# Mutating a minibinder against a CaMKII association-domain protein

The target is the calcium/calmodulin-dependent protein kinase II association-domain domain-containing protein from Escherichia coli.

Target sequence: MVSENYLSDAVLLPTVSNKARLTDAERVDYFEHFLAKKPTGKIDMRTIRLGCNKAIDTGTYTFTFADKSTVSARYTFTYAWDGKEWKISTHHSSAMPEG

Starting minibinder sequence: SKKAKRRLFNRMKNRVMKRTMKRLEKALRKLLGKKEKKRRRRLKRLFLEFMESQAKEALKELDATEDDSEEAVIVALLQFMRFVAIALQQLLNN

Folding the sequences together gives this model.
Amino acid sequence: MVSENYLSDAVLLPTVSNKARLTDAERVDYFEHFLAKKPTGKIDMRTIRLGCNKAIDTGTYTFTFADKSTVSARYTFTYAWDGKEWKISTHHSSAMPEG
Amino acid sequence: SKKAKRRLFNRMKNRVMKRTMKRLEKALRKLLGKKEKKRRRRLKRLFLEFMESQAKEALKELDATEDDSEEAVIVALLQFMRFVAIALQQLLNN
């Protein structure tokens, strides 16, 4: 379990990993708020291992919003080829400590 | 070639976007119901704009590489898919 905590300069994004009990309405409101800020995500650092029908990808990313604020996190994703398309099989993200 | 890898990326990306928009529509109908049509349309538009932004970033990184292999295209696609999944997770709680 990745601990969510307060991000001192990411005031508009609540944590998601420890809030499994959000109501449906709260989830939709959060989703809408996130998208309305016009996020663009970029990978800061990554290590990716691509095999014949699977891949694993780990690193850090940063979302930059229209107001120039940012949120960064660590991630790990795994992917699999299902015979037709690449699909995500597992994923995990955790907020980065404030530097 | 640069043109060939862009074409392949866009083809693969469009399949992901189509599949994702179907999942989003299904989730929004379940969470908001049939009566909030206007809000569902707005959320779909905002998410589409987000996906287009992420596809643009992935394509930019693909263009910057000198690797013209199919593997480079797949890596760019996975980058795009990652951000789409991160955003969608906020709605699906999974």

All structures and outcomes here are computed predictions, not measurements.

## Helix 3 and the charged residues of helix 2

The first variant carries A85Q, in helix 3 of the binder, and the model suggests that it leaves affinity for the target about where it was. The small alanine rests against target F77. Glutamine keeps that contact and reaches farther across the target's strands, to I88 and H91. The extra contact may be offset by the cost of drawing a polar amide out of water. The starting design remains the incumbent, the best design so far, on which each new mutation is made and against which it is judged.

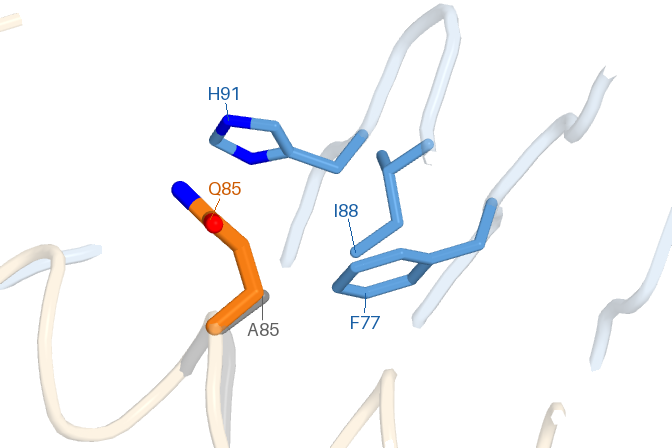
Binder mutation A85Q, with the old side chain in gray, the new one in orange, and target F77, I88 and H91 in blue. These views use one predicted model apiece and draw its polar contacts as dashes; only those that persist from model to model count as bonds in the text.

There is reason to expect that R39Y, in helix 2, makes binding neither stronger nor weaker. Arginine forms salt bridges with D29 and E32 on a target helix. Tyrosine gives up the charge pairing, but lies against target V28 and E32 and hydrogen-bonds to the latter. Elsewhere, binder R19 gains a hydrogen bond to the backbone of target W86. This looks like an even trade, and R39 stays.

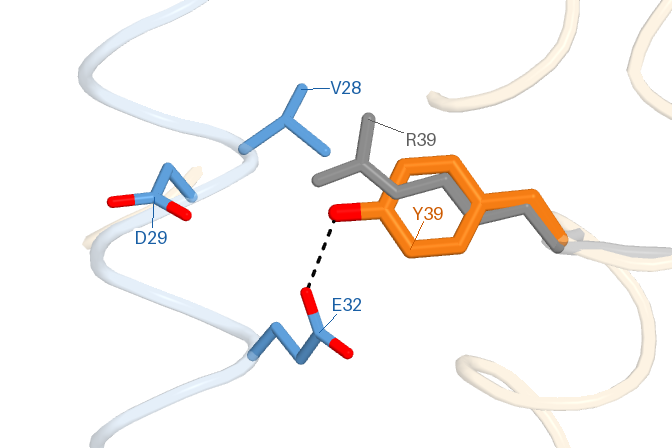
Binder mutation R39Y beside target V28, D29 and E32.

With E61D applied, farther along helix 2, predicted binding is maintained. The glutamate only grazes target R46, and aspartate, shorter by a methylene group, makes no lasting contact with the target. There seems to be little to lose at this position, and the incumbent is unchanged.

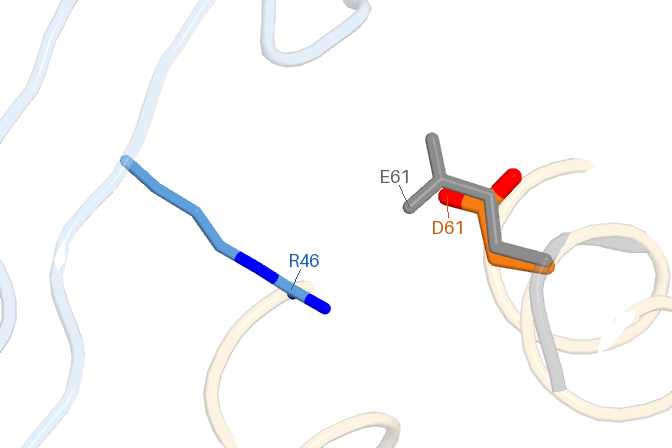
Binder mutation E61D, shown with target R46.

## The aromatic face of the target's strands

The model suggests that R82Y, in helix 3, leaves affinity higher than before. Arginine lies across target I43, Y75 and F77 and forms a salt bridge with D57. Tyrosine keeps Y75 and F77, lets go of I43 and D57, and adds target Y61. Nearby, binder A85 and Q89 lose their packing against target F77 and H91, respectively.

A plausible reading is that this largely aromatic patch prefers a neutral partner. Stripping water from a charged group is costly, and a salt bridge does not always repay that cost. R82Y is carried forward in the new incumbent.

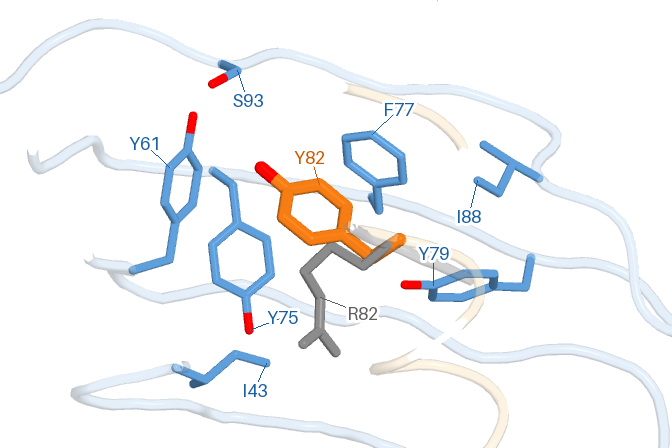
Binder mutation R82Y among target residues including I43, Y61, Y75 and F77.

At the next position, there is reason to expect that F83Y makes binding weaker. Phenylalanine sits against target G41, K42, I43, Y61 and F63. Tyrosine retains all of these and adds hydrogen bonds to the backbone of target K42 and T62. Binder A87 also comes against target F34, while binder Q89 loses a hydrogen bond to target H91.

The contacts alone do not explain the decline. One possibility is that the hydroxyl is awkward to bury here, and that its new bonds only replace those it would make with water. The incumbent keeps F83.

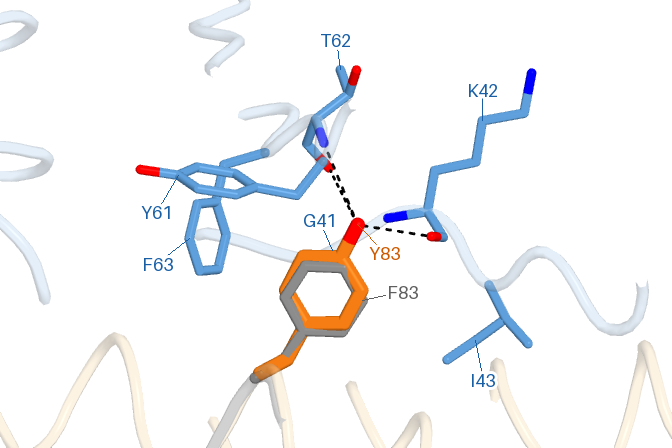
Binder mutation F83Y with target G41, K42, I43, Y61, T62 and F63.

## Around target T40, Y79 and E32

With S53R applied in helix 2, binding is expected to hold roughly steady. Serine hydrogen-bonds to target T40. Arginine does so too, while also leaning on target K38 and bonding to the backbone of P39. Holding a long, flexible side chain still, and doing so near a lysine of like charge, may cancel what these additions offer. S53 is retained.

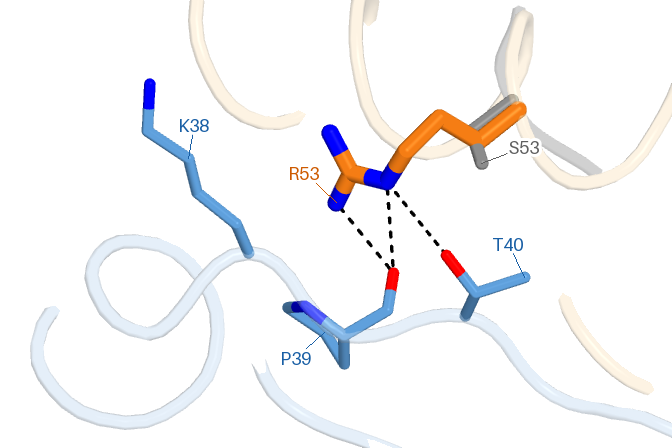
Binder mutation S53R next to target K38, P39 and T40.

The model suggests that L78F, in helix 3, leaves affinity essentially unchanged. Leucine nestles against target Y79 and W86, with a backbone hydrogen bond to Y79. Phenylalanine preserves these interactions and extends to target I48, L50 and A55. Binder M81, A85 and Q89 also gain packing against target Y79, F77 and H91, respectively. The site appears to have room for a ring, but the contacts do not reveal why the broader footprint brings no advantage. L78 stays.

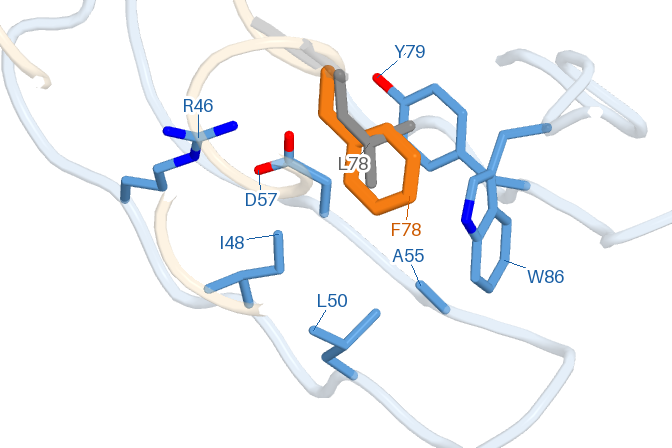
Binder mutation L78F amid target residues including I48, L50, A55, Y79 and W86.

Back in helix 2, there is reason to expect that R39K makes binding neither stronger nor weaker. Lysine reproduces the salt bridges that arginine makes with target D29 and E32, so either positive side chain seems to suit this acidic patch. Since tyrosine fares similarly, the charge itself appears replaceable when other contacts stand in for it. The incumbent still carries R39.

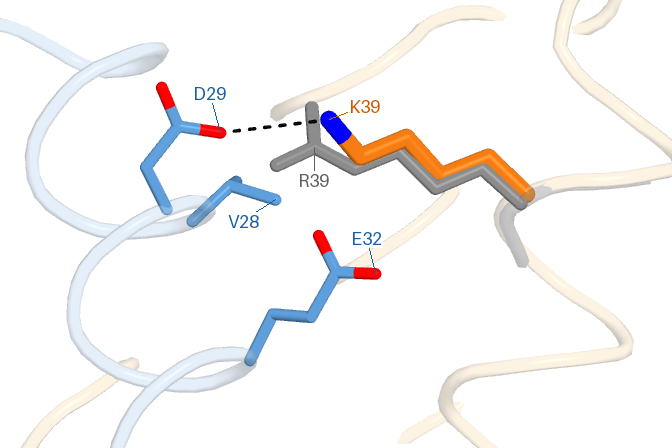
Binder mutation R39K alongside target V28, D29 and E32.

## Binder positions 82 and 50

With Y82W applied, predicted binding is reduced. The incumbent's tyrosine touches target Y61, Y75 and F77. Tryptophan touches these as well as I43 and Y79, but the hydrogen bond between binder Q89 and target H91 disappears. The large, rigid indole may be more than the site comfortably holds, shifting the way helix 3 sits. A side chain can touch more of the target and still fit less well, and this one is not kept.

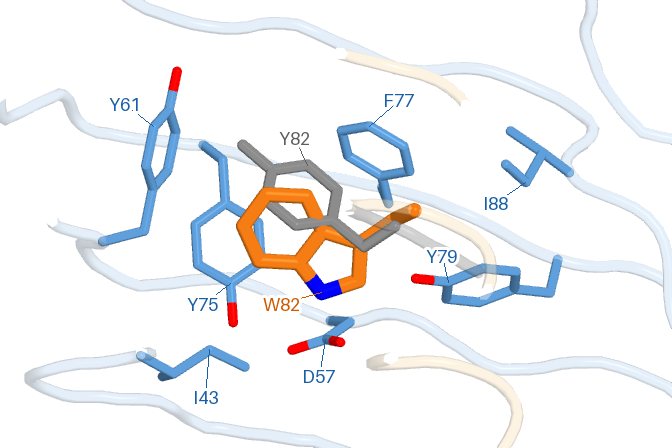
Binder mutation Y82W with target residues including I43, Y61, Y75, F77 and Y79.

The model suggests that F50I, in helix 2, leaves affinity lower than before. Phenylalanine spans L35 on a target helix, P39 in the following loop and F63 on a strand. Isoleucine holds on to L35 and P39 but no longer reaches F63. Binder S53 also loses its hydrogen bond to target T40, and binder L91 its backbone hydrogen bond to target R27, although binder R19 gains contact with target K87. Both side chains are hydrophobic, so the likely difference is the ring's reach and flat shape. The mutation is dropped.

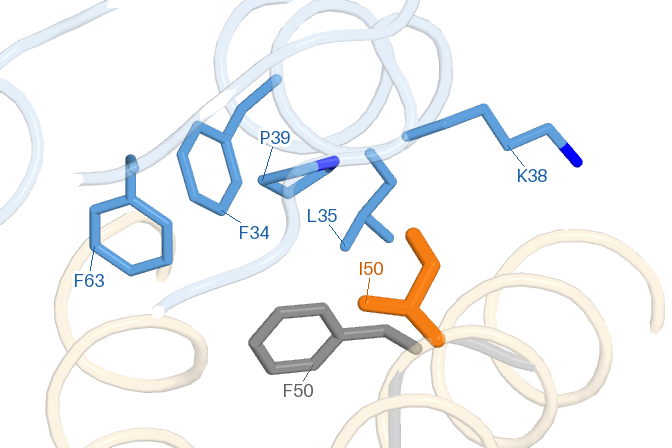
Binder mutation F50I facing target F34, L35, K38, P39 and F63.

There is reason to expect that F50V makes binding weaker. Of the phenylalanine's target partners, valine retains only P39, losing both L35 and F63. The hydrogen bonds from binder Q89 to target H91 and from binder L91 to target R27 go too, while binder R19 gains one to the backbone of target W86. Together with F50I, this suggests that short, beta-branched side chains leave the space between the target's helix and strands underfilled. F50 remains.

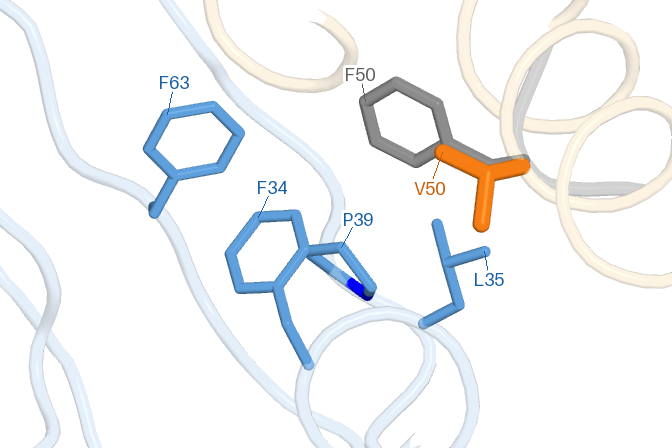
Binder mutation F50V with target F34, L35, P39 and F63.

With Y82M applied, predicted binding is enhanced. Methionine gives up the tyrosine's contact with target Y61, keeps Y75 and F77, and recovers I43. Other binder residues gain packing as well: R19 against target K87, M81 against target Y79, and Q89 against target H91.

Methionine meets the same hydrophobic residues as the original arginine, but carries no charge, and it can bend where tyrosine and tryptophan cannot. An inference that fits all of these side chains is that the site rewards a neutral group that adapts to its shape without excess bulk. This variant becomes the incumbent, and M82 is carried forward.

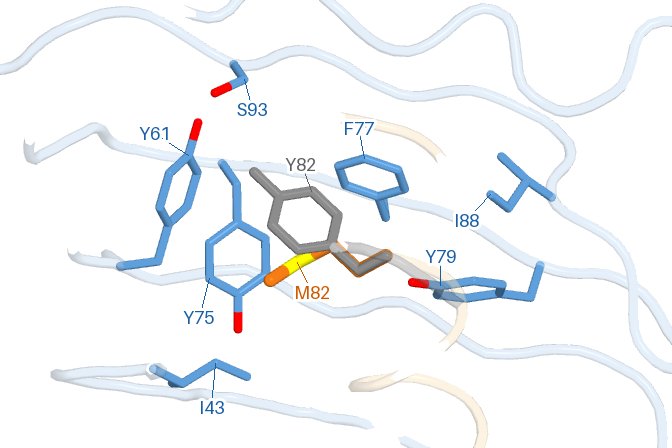
Binder mutation Y82M among target residues including I43, Y61, Y75 and F77.

## The start of helix 3

The model suggests that V75I leaves affinity about where it was. Valine and isoleucine each rest against target I48 and make a backbone hydrogen bond to target R46. Such a bond need not depend on the side chain, and the added carbon finds no new partner, which probably accounts for the tie. The incumbent keeps V75.

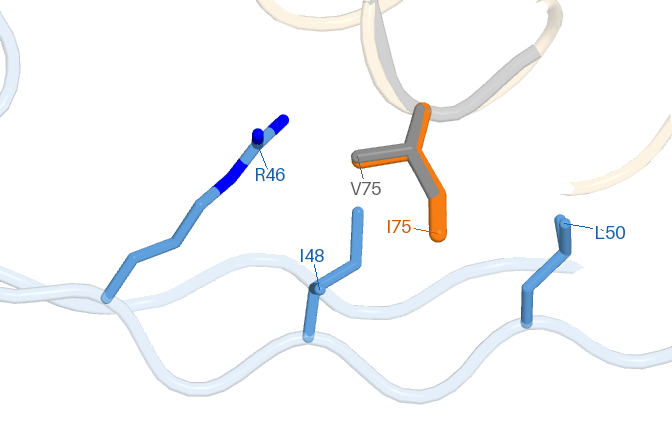
Binder mutation V75I near target R46, I48 and L50.

There is reason to expect that E71Q makes binding neither stronger nor weaker. Glutamate lies against target L50 without forming a salt bridge to the target, and the similarly shaped glutamine does the same. The contact presumably relies on the carbon portion of the side chain, leaving the charge with little to do at the interface. E71 stays.

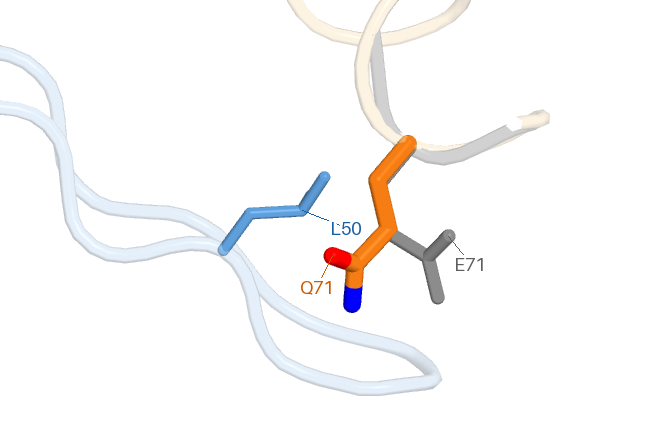
Binder mutation E71Q beside target L50.

## Helix 2 and the binder's loops

With E49D applied in helix 2, modelled binding is maintained. Glutamate forms a salt bridge with target K38, whereas the shorter aspartate has no persistent partner on the target. That bridge apparently contributes little, as is often true of charge pairs for which water can compete. The mutation is not adopted.

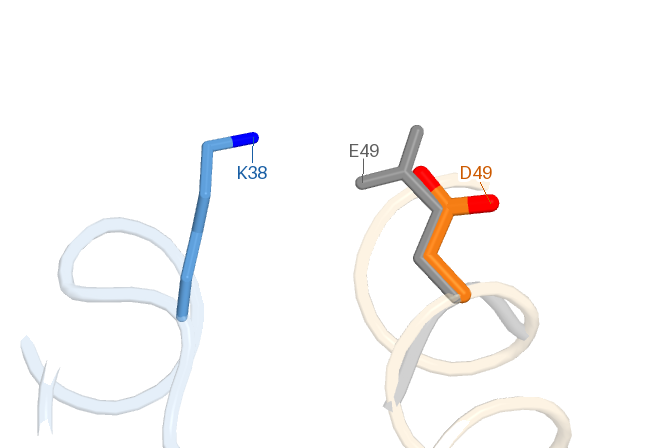
Binder mutation E49D, shown with target K38.

The model suggests that N93K, in the binder's C-terminal tail, leaves affinity much as before. Asparagine only brushes target K19 and R27, while lysine settles against R27. Any benefit from the closer contact may be balanced by bringing positive charges together, or by restraining a mobile chain end. N93 is retained.

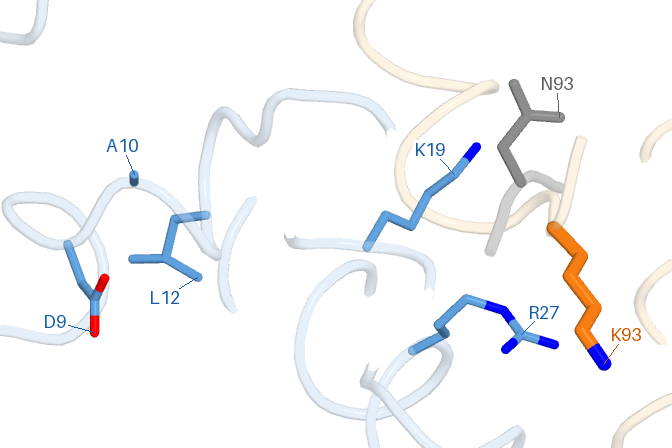
Binder mutation N93K with target D9, A10, L12, K19 and R27.

There is reason to expect that F47L, in helix 2, makes little difference to binding. Phenylalanine contacts F31 and L35 on the target helix. Leucine keeps only L35, but binder Q90 now meets target F31 and may make up for the loss. Position 47 thus seems more forgiving than position 50, although the replacements tried at the two differ. The incumbent keeps F47.

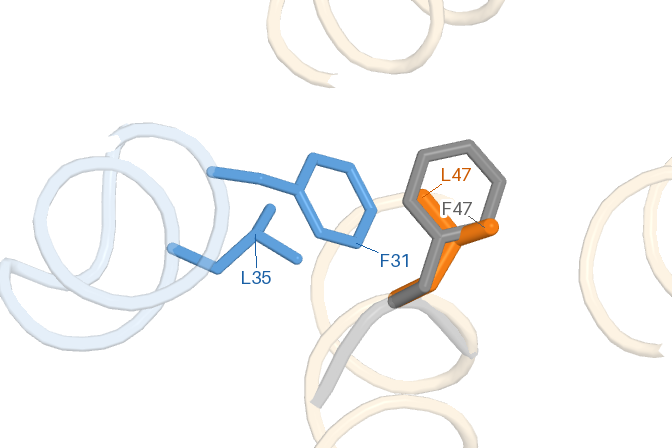
Binder mutation F47L next to target F31 and L35.

With E36M applied, in the loop between helices 1 and 2, predicted binding is about the same. Neither glutamate nor methionine engages the target in any sustained way. A hydrophobic side chain is unlikely to help where it has no surface to cover, and the incumbent stands.

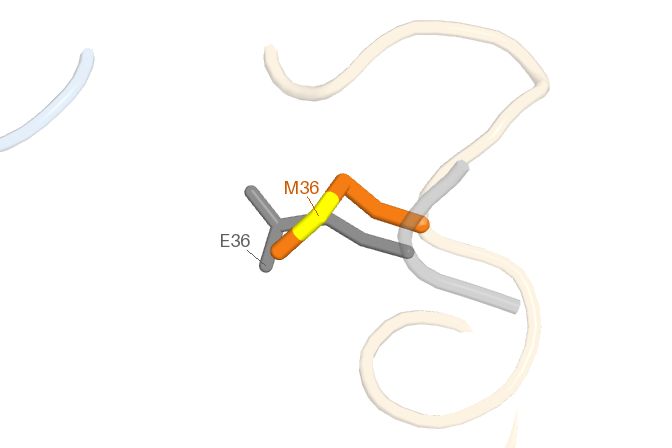
Binder mutation E36M, with no target residue near enough to be drawn.

## The interface as a whole

The best design overall differs from the start only by R82M, reached by way of tyrosine. It is predicted to bind far better than the starting design, and its interface is modelled with confidence.

Final minibinder sequence: SKKAKRRLFNRMKNRVMKRTMKRLEKALRKLLGKKEKKRRRRLKRLFLEFMESQAKEALKELDATEDDSEEAVIVALLQFMMFVAIALQQLLNN

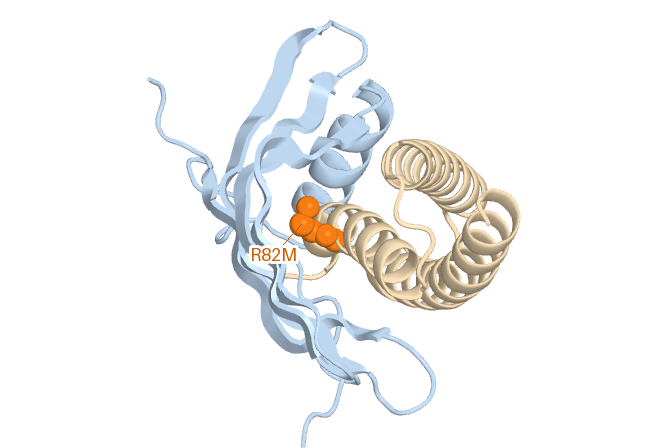
The whole final complex, with the target in pale blue, the binder in pale orange and the side chain changed by R82M as orange spheres.

The predictions favor a binder that covers the hydrophobic face of the target's strands with well-fitted, uncharged side chains. The clearest preference is at binder position 82, facing target I43, Y75 and F77, where methionine does better than tyrosine, and tyrosine better than either arginine or tryptophan. Phenylalanine is favored at binder position 50, where it reaches from target L35 to F63, and at position 83, against target G41, K42, I43, Y61 and F63. Binder I74, M81, I86 and L91 extend the hydrophobic contact, though no variant tests them.

Around these positions the predictions are more permissive. Binder positions 47 and 78 accept leucine or phenylalanine, and position 75 valine or isoleucine. Position 39 meets the target's acidic helix about equally well with arginine, lysine or tyrosine, and the mutations tried at binder positions 36, 49, 53, 61, 71, 85 and 93 change little.

The changes to avoid, on these predictions, are arginine or a very bulky ring at binder position 82, a short branched side chain at 50, and a hydroxyl on the ring at 83. Extra contacts and hydrogen bonds are not dependable gains in themselves: what this target appears to reward is a nonpolar side chain whose size and shape match the site.